Biochemist: What are the two sequences?

Structural biologist: The target is a viral HNH nuclease domain-containing protein: MNIYERLHSKGVLNVATGCIEFSGYRSNGYGIIKLNGKNQKAHRVSYILEHGEIPEGMVVRHKCDNPACFNVAHLELGTQQDNIKDMHERGRSKRVISDMDIAEIQASKESSKTLADRYGVTTRRINQLR

The starting binder is an antibody Fv, numbered sequentially along each chain: VH: DVQLQESGPSLVKPSQTLSLTCSVTGDSITNKPWSWIRKFPGNRLEYMGYVLNDRIRRYNPSLKSRISITRDTSKNQYYLDLNSVTTEDTATYYCANRVLNYWGQGTLVTVSA VL: DIVLTQSPATLSVTPGNSVSLSCRASQSVDWRLHWYQQKSHESPRLLIKYADMLVSGIPSRFRGRGRGTRFRLSINSVETEDFGMYFCQQSLNDGYTFGGGTKLEIK

Predicted complex (target, then binder):
């Protein structure tokens, strides 16, 4: 089997999300495929096969936030800095903020940082509400 | 099917800027990297570089001070500018996608006084 | 730069015989090695990508092998349409390079 066939033989479609999840060995949630005696991240291999080599200084990020996914439609390039920022913001920006919380935020004179910490969201999210 | 077509002058004088256009049909150039390659007399191929977007452009170090690869997504075109050319820049120029499986037909550019 | 050395420079063959072309890299390119054919007055044509993946539409008589620094392109039972130049190319990083080529010609 060639590299494409080896990769996709370990893919399981999650019909609810459209993710193609790596069914083999995983490290920190990332699928790991061994190619030519070297371990490779499955999503990076998937990106390379479709789009070519990853530019220096770039990483392949998951739009779906599922590290086991290697569906190319769920992958994009980003910088290391963008990846760090998005991981932080994803953790905070997914919190649901009620209409009562929004009203309180909009009426408050406290800093956006203080409000972000109180409501468990990013300062970006607080600023968008104000 | 994706098709690429080079266009531009076939003759350029030394010290001038060589400017070429690649027109892409059958696919959008947006969010995909696109390349320029040249072939010298004597069958030597040189990868010149690629453009992905406004932030990501990668050039062969031997050309870095002279080369610019840009794009216009509204026209679905991308461009090569090679400044300060010499007779050593005489080559057939190809546009291609990043994985180099779609190539234009190539255009011969001669640099001569 | 990663230097790719192709050998032989010229290979003369009678149609129907099999050949093997060599590409050697100055440092490991792992599996990121590709093969192209270029006939007179044509654009390069990708034959094999990523060492051993046959490109759709390329005849099965073409086969790629190798990894790291040593790669081969095999053509089983050469046909008259196969004569021309063959190039290897590495894609380890943004600094893509090509080999100097092997000319496959009729004996």
């Amino acid at each position: 089997m060639n590299i494409y066939e080896r990769l996709h033989s370990k893919g399981v479609l999650n019909v609810a999300t459209g993710c193609i999840e790596f069914s083999g060995y995983r490290s920190n949630g990332y699928g790991i495929i061994k190619l030519n005696g070297k371990n490779q991240k499955a999503h990076r291999v998937s990106y390379i096969l479709e789009h070519g080599e990853i530019p220096e200084g770039m990483v392949v990020r998951h739009k779906c936030d599922n590290p086991a996914c290697f569906n190319v439609a769920h992958l994009e390039l980003g910088t290391q800095q963008d990846n760090i920022k998005d991981m932080h913001e994803r953790g905070r920006s997914k919190r649901v903020i009620s209409d009562m919380d929004i009203a309180e935020i909009q009426a408050s004179k406290e800093s956006s940082k203080t409000l972000a910490d109180r409501y468990g969201v990013t300062t970006r999210r607080i600023n968008q509400l104000r | 099917d994706v098709q690429l077509q080079e266009s531009g002058p076939s003759l350029v004088k030394p010290s001038q800027t060589l400017s070429l256009t690649c027109s892409v049909t059958g696919d959008s150039i947006t969010n995909k990297p696109w390349s320029w390659i040249r072939k010298f007399p004597g069958n030597r191929l040189e990868y010149m570089g690629y453009v992905l977007n406004d932030r990501i452009r990668r050039y062969n170090p031997s050309l870095k001070s002279r080369i610019s690869i840009t794009r216009d997504t509204s026209k679905n075109q991308y461009y090569l500018d090679l400044n300060s050319v010499t007779t050593e820049d005489t080559a057939t120029y190809y546009c291609a996608n990043r994985v180099l499986n779609y190539w234009g037909q190539g255009t011969l550019v001669t640099v001569s006084a | 730069d990663i230097v790719l050395t192709q050998s032989p420079a010229t290979l003369s063959v009678t149609p129907g015989n099999s050949v093997s072309l060599s590409c050697r890299a100055s440092q490991s390119v792992d599996w990121r090695l590709h093969w192209y054919q270029q006939k007179s007055h044509e654009s390069p044509r990708l034959l094999i990508k990523y060492a051993d993946m046959l490109v759709s539409g390329i005849p099965s008589r073409f086969r790629g092998r190798g990894r790291g620094t040593r790669f081969r392109l095999s053509i089983n039972s050469v046909e008259t349409e196969d004569f021309g130049m063959y190039f290897c190319q590495q894609s380890l990083n943004d600094g893509y390079t090509f080999g100097g080529g092997t000319k496959l010609e009729i004996k």

Biochemist: Where does the antibody sit?

Structural biologist: VL lies against a helical, largely hydrophobic patch around target Ile3, Ile48 and Leu49, while both chains reach the loop from target Glu53 to Met58. The structures and binding changes all come from computational prediction, with nothing measured. Each mutant is compared with the parent, the best design up to that point.

Biochemist: What does VH Tyr50Leu do, in CDR-H2?

Structural biologist: It is predicted to bind far worse. The tyrosine rests against target Pro55, whereas the leucine mutant has no reliable pose. Aromatic rings stack well on proline, and a branched side chain probably makes a poor substitute.

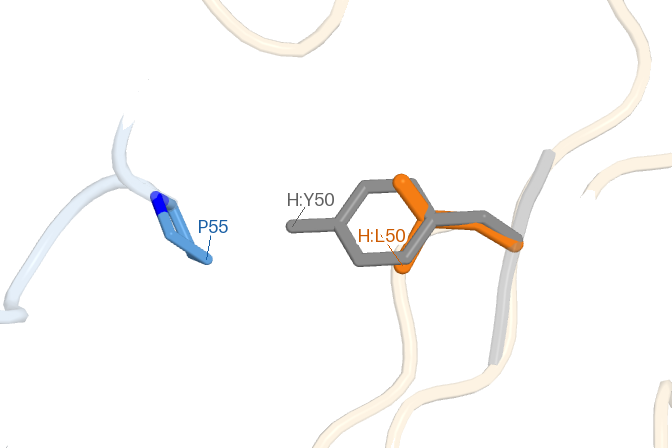
VH Tyr50Leu on the parent's pose near target Pro55, with the old side chain gray, the new one orange and target residues blue. The close-ups each come from a single predicted structure, whose polar contacts are dashed; the description keeps to bonds found in a majority of the models.

Biochemist: And VH Tyr50Phe?

Structural biologist: That is expected to enhance affinity, and it becomes the parent. Phenylalanine keeps the contact with target Pro55, suggesting that the ring matters and the hydroxyl is dispensable. Elsewhere, VL Tyr50 and Ser91 gain hydrogen bonds to target Glu53.

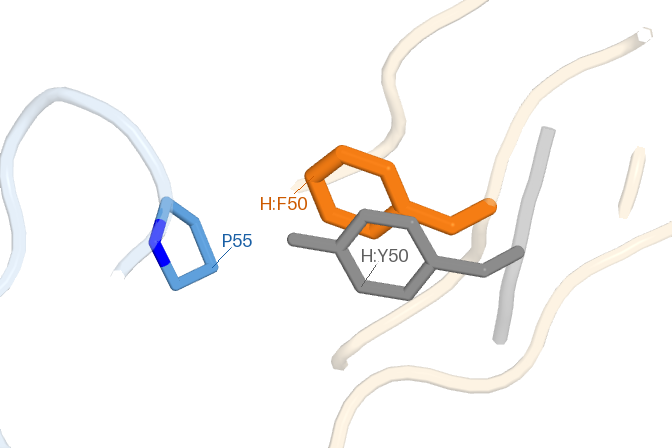
VH Tyr50Phe beside target Pro55.

Biochemist: What about VL Arg32Leu, in CDR-L1?

Structural biologist: Predicted affinity falls sharply. The arginine lies against target Glu53 and forms a salt bridge with it. Leucine cannot pair with that charge, which may be why this mutant finds no convincing pose.

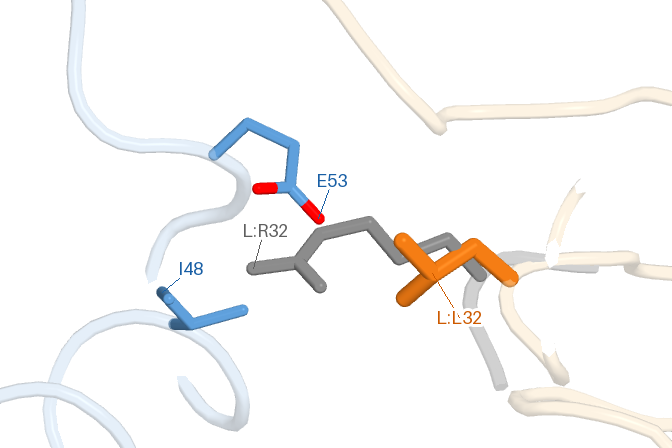
VL Arg32Leu with target Ile48 and Glu53.

Biochemist: Next door, VL Trp31Tyr?

Structural biologist: This mutant is also predicted to bind much worse. The tryptophan covers target Ile3, Leu35 and Ile48, and with tyrosine the placement becomes uncertain. A smaller, more polar ring probably cannot span that hydrophobic patch.

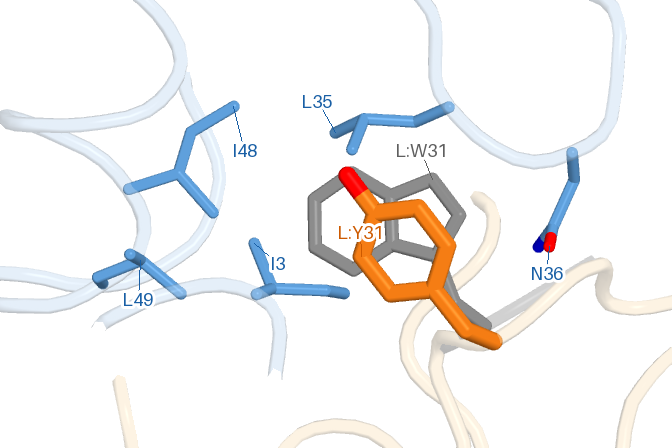
VL Trp31Tyr on the parent's pose, with target Ile3, Leu35, Asn36, Ile48 and Leu49.

Biochemist: How does VH Pro33Arg/VL Tyr96Trp fare, in CDR-H1 and CDR-L3?

Structural biologist: The pair is expected to reduce affinity greatly. In the parent, VH Pro33 only grazes target Pro55 and Leu77, and VL Tyr96 lies against target Glu53. The mutant has no dependable pose. Both replacements add bulk, so either might crowd the interface.

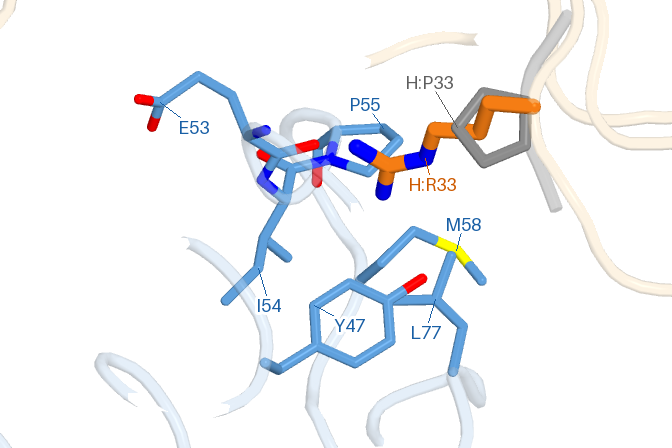
VH Pro33Arg on the parent's pose, with target Tyr47, Glu53, Ile54, Pro55, Met58 and Leu77.

Biochemist: And VH Pro33Arg/VL Ala51Leu, with the second mutation in CDR-L2?

Structural biologist: This combination is predicted to bind better, and both mutations carry forward. VH Arg33 hydrogen-bonds to the backbone of target Glu53, while VL Leu51 brushes target Asn36, where alanine had no steady contact. VL Arg32 stops packing against Glu53 but keeps its salt bridge. Neither mutation can take sole credit, though the arginine's acceptance here casts suspicion on VL Tyr96Trp in the previous pair.

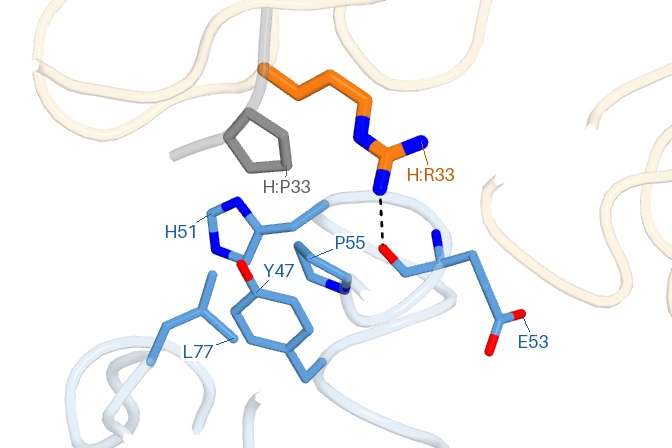
VH Pro33Arg with target Tyr47, His51, Glu53, Pro55 and Leu77.

Biochemist: What does VL Arg32Leu do in this parent?

Structural biologist: Now it is expected to enhance affinity, and it is kept. Leucine trades the salt bridge for packing against target Glu53, and VL Trp31 extends its contacts to target Gln40 and Leu49. Plausibly, with VH Arg33 now near Glu53, the VL charge is no longer needed. The same mutation can have opposite effects in different backgrounds.

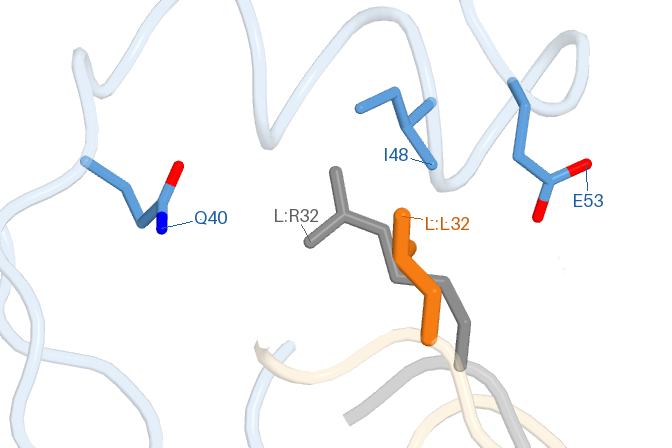
VL Arg32Leu with target Gln40, Ile48 and Glu53.

Biochemist: What happens with VH Asn31Ala, in CDR-H1?

Structural biologist: It is predicted to bind worse. Neither side chain touches the target steadily, so direct contacts don't explain it. The effect may be indirect, since VH Ile56 loses target Pro55 and VL Asp94 comes close to the like charge of target Glu53.

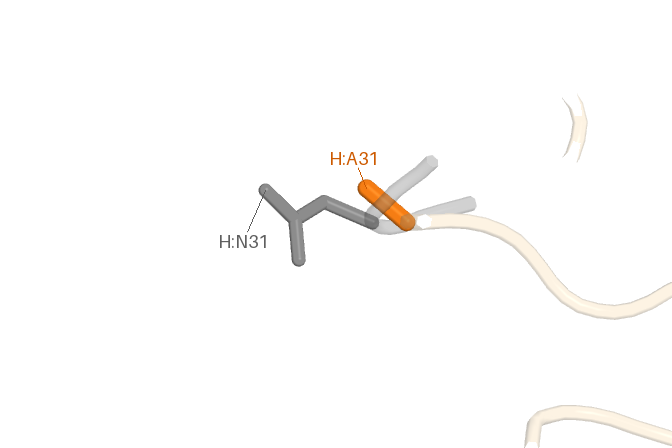
VH Asn31Ala, with no target residue near enough to draw.

Biochemist: And VL Leu32Asn/Asp52His, in CDR-L1 and CDR-L2?

Structural biologist: A large loss of affinity is expected. Asparagine gives up leucine's packing on target Glu53, while histidine touches target Asn2 just as aspartate does. VH Arg58 also loses its hydrogen bond to the target Glu56 backbone. The lost packing is a plausible cause, but the two mutations aren't separated.

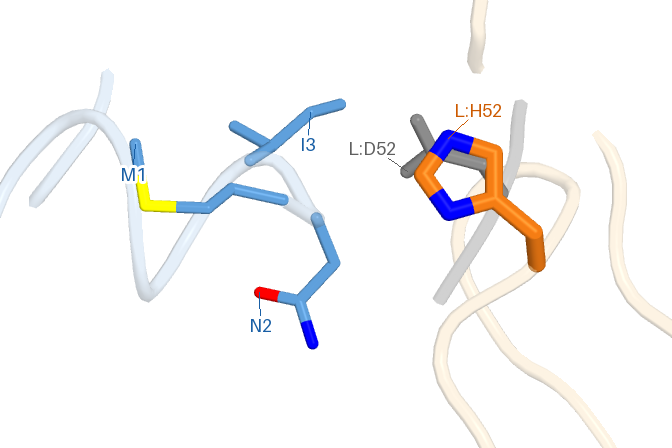
VL Asp52His with target Met1, Asn2 and Ile3.

Biochemist: What about VL Tyr96Leu?

Structural biologist: It is predicted to bind far worse. In this parent the tyrosine hydrogen-bonds to target Glu53. Leucine makes no steady contact, and VL Leu32 loses its packing on Glu53 too. Tyrosine seems to supply both the reach and the hydroxyl that suit this carboxylate.

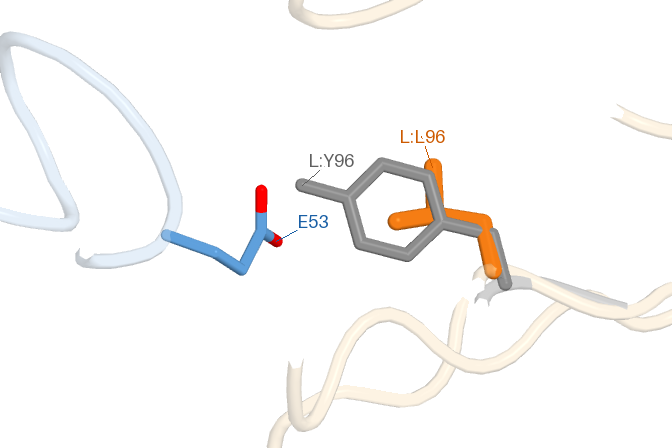
VL Tyr96Leu beside target Glu53.

Biochemist: Also in CDR-L3, VL Ser91Asn?

Structural biologist: That is expected to reduce affinity. Asparagine still hydrogen-bonds to target Glu53 but lacks serine's close packing, and the bonds from VH Arg33 and Arg58 to the target backbone disappear. The larger side chain probably displaces the target loop.

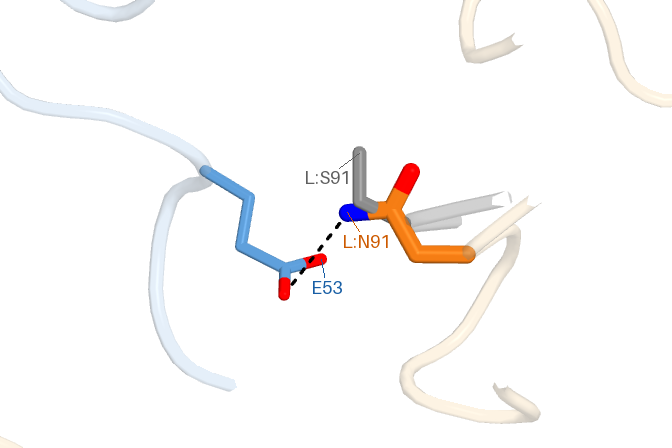
VL Ser91Asn beside target Glu53.

Biochemist: How about VH Val99Pro/VL Leu33Phe, in CDR-H3 and CDR-L1?

Structural biologist: Predicted binding improves, making this the parent. The valine only skims target Gly52, and neither new residue contacts the target steadily. However, VL His34 gains a hydrogen bond to target Glu53, and VL Asp94 settles against target Pro55. Either mutation, or both, may help by shaping the binder's loops.

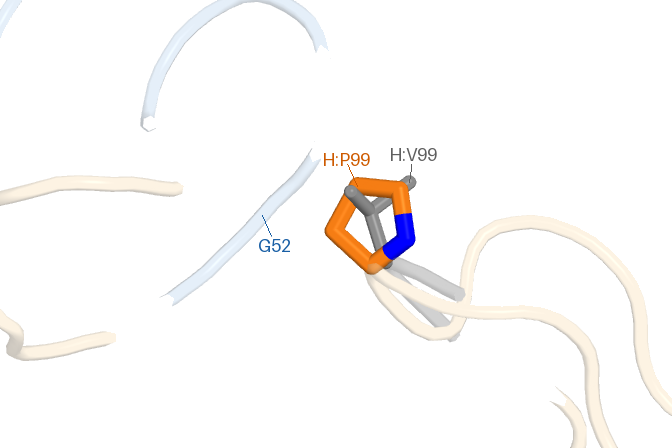
VH Val99Pro near target Gly52.

Biochemist: And VH Asn31Tyr?

Structural biologist: Affinity is expected to stay about the same, so the parent stands. Tyrosine, like asparagine, has no steady target contact. Why this position accepts tyrosine when alanine fared worse earlier isn't clear from the contacts.

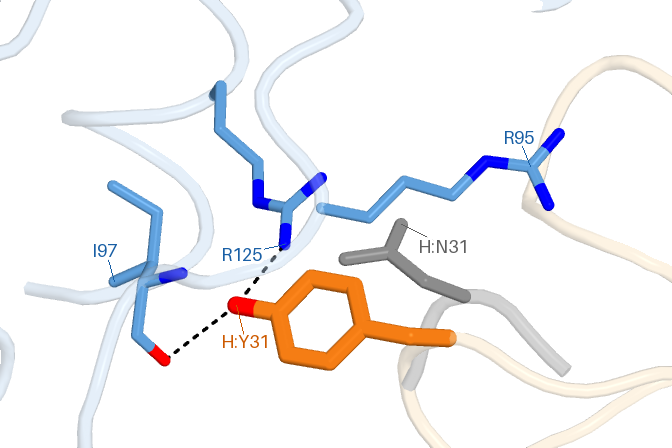
VH Asn31Tyr, with the parent laid onto the mutant's pose, and target Arg95, Ile97 and Arg125.

Biochemist: What does VL Leu51Ala/Ser91Arg do?

Structural biologist: It is predicted to bind much worse. By now VL Leu51 rests on target Ile3, and VL Ser91 fits closely against target Glu53, donating a hydrogen bond. The mutant has no trustworthy pose. Arginine may be too big despite its complementary charge, consistent with asparagine's effect there, but shortening the leucine could also contribute.

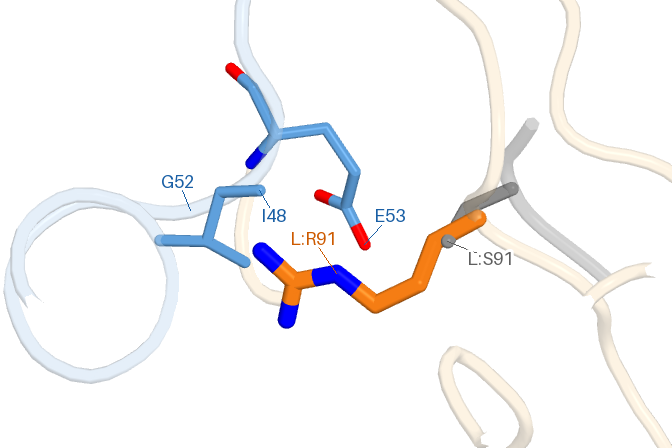
VL Ser91Arg on the parent's pose, with target Ile48, Gly52 and Glu53.

Biochemist: And VH Ile56Val, in CDR-H2?

Structural biologist: No real change in affinity is predicted, and isoleucine stays. Both side chains pack against target Pro55 and Met58, so the extra carbon apparently adds little.

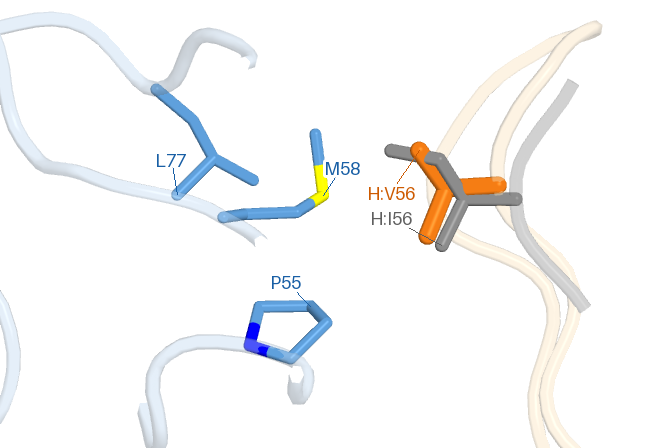
VH Ile56Val with target Pro55, Met58 and Leu77.

Biochemist: What about VL Trp31Leu/Asp94Ile?

Structural biologist: The mutant is expected to bind worse. Tryptophan now spreads over target Ile3, Leu35, Gln40, Val45, Ile48 and Leu49, whereas leucine reaches only Ile3. Isoleucine loses aspartate's packing on target Pro55 and Glu56, along with its hydrogen bond to the Glu56 backbone. Either loss could be responsible.

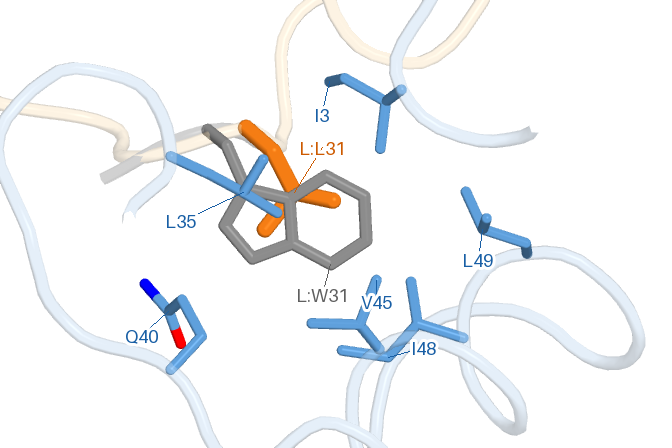
VL Trp31Leu with target Ile3, Leu35, Gln40, Val45, Ile48 and Leu49.

Biochemist: And VH Arg58Lys/VL Asp30Ser, in CDR-H2 and CDR-L1?

Structural biologist: Together they are expected to reduce affinity. Arginine hydrogen-bonds to the backbone of target Glu56, a residue lysine scarcely reaches. Serine keeps the backbone hydrogen bond to target Asn36 and adds a bond to Gln40, but forfeits aspartate's salt bridge with Lys38. The new bond apparently doesn't compensate, though the blame can't be divided.

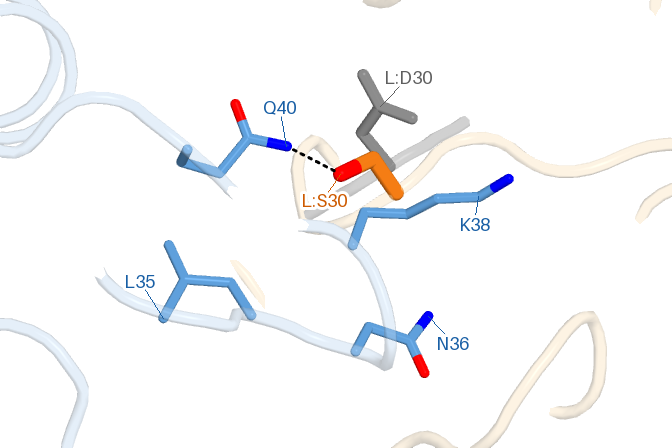
VL Asp30Ser with target Leu35, Asn36, Lys38 and Gln40.

Biochemist: Which design comes out best?

Structural biologist: The one carrying VH Pro33Arg/Tyr50Phe/Val99Pro and VL Arg32Leu/Leu33Phe/Ala51Leu. It is predicted to bind far better than the start, with a confidently modelled interface: VH: DVQLQESGPSLVKPSQTLSLTCSVTGDSITNKRWSWIRKFPGNRLEYMGFVLNDRIRRYNPSLKSRISITRDTSKNQYYLDLNSVTTEDTATYYCANRPLNYWGQGTLVTVSA VL: DIVLTQSPATLSVTPGNSVSLSCRASQSVDWLFHWYQQKSHESPRLLIKYLDMLVSGIPSRFRGRGRGTRFRLSINSVETEDFGMYFCQQSLNDGYTFGGGTKLEIK

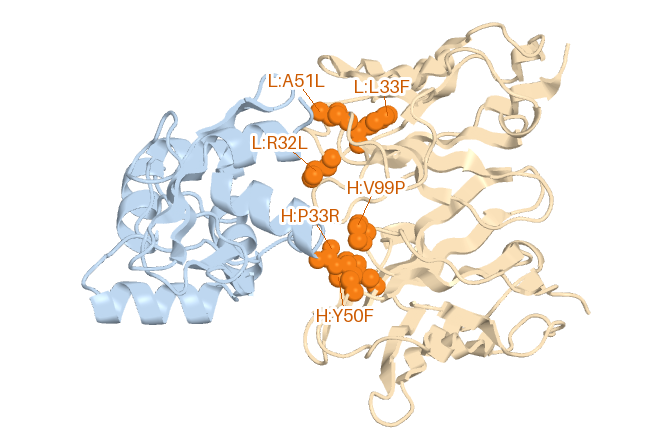
The final complex, with the target pale blue, the binder pale orange and side chains that differ from the start as orange spheres.

Biochemist: So what does this target want from a binder?

Structural biologist: The predictions favor broad coverage of its hydrophobic patch, with tryptophan at VL 31 supported by VL Tyr50, Leu51 and Met53. Target Pro55 suits an aromatic ring at VH 50, preferably phenylalanine, and isoleucine or valine at VH 56.

Target Glu53 is the polar hub. In the best design, VH Arg33 and Arg98 pair with its charge, while VL His34, Tyr50 and a small Ser91 donate hydrogen bonds. Tyrosine is favored at VL 96, and leucine at VL 32 in the background containing VH Arg33. At the edges, VH Arg58 and VL Asp94 hold the target Glu56 backbone, and VL Asp30 pairs with target Lys38.

The predictions argue against shrinking VL Trp31, removing the ring at VH 50 or VL 96, enlarging VL Ser91, or dropping the VL Arg32 charge before Glu53 has other support.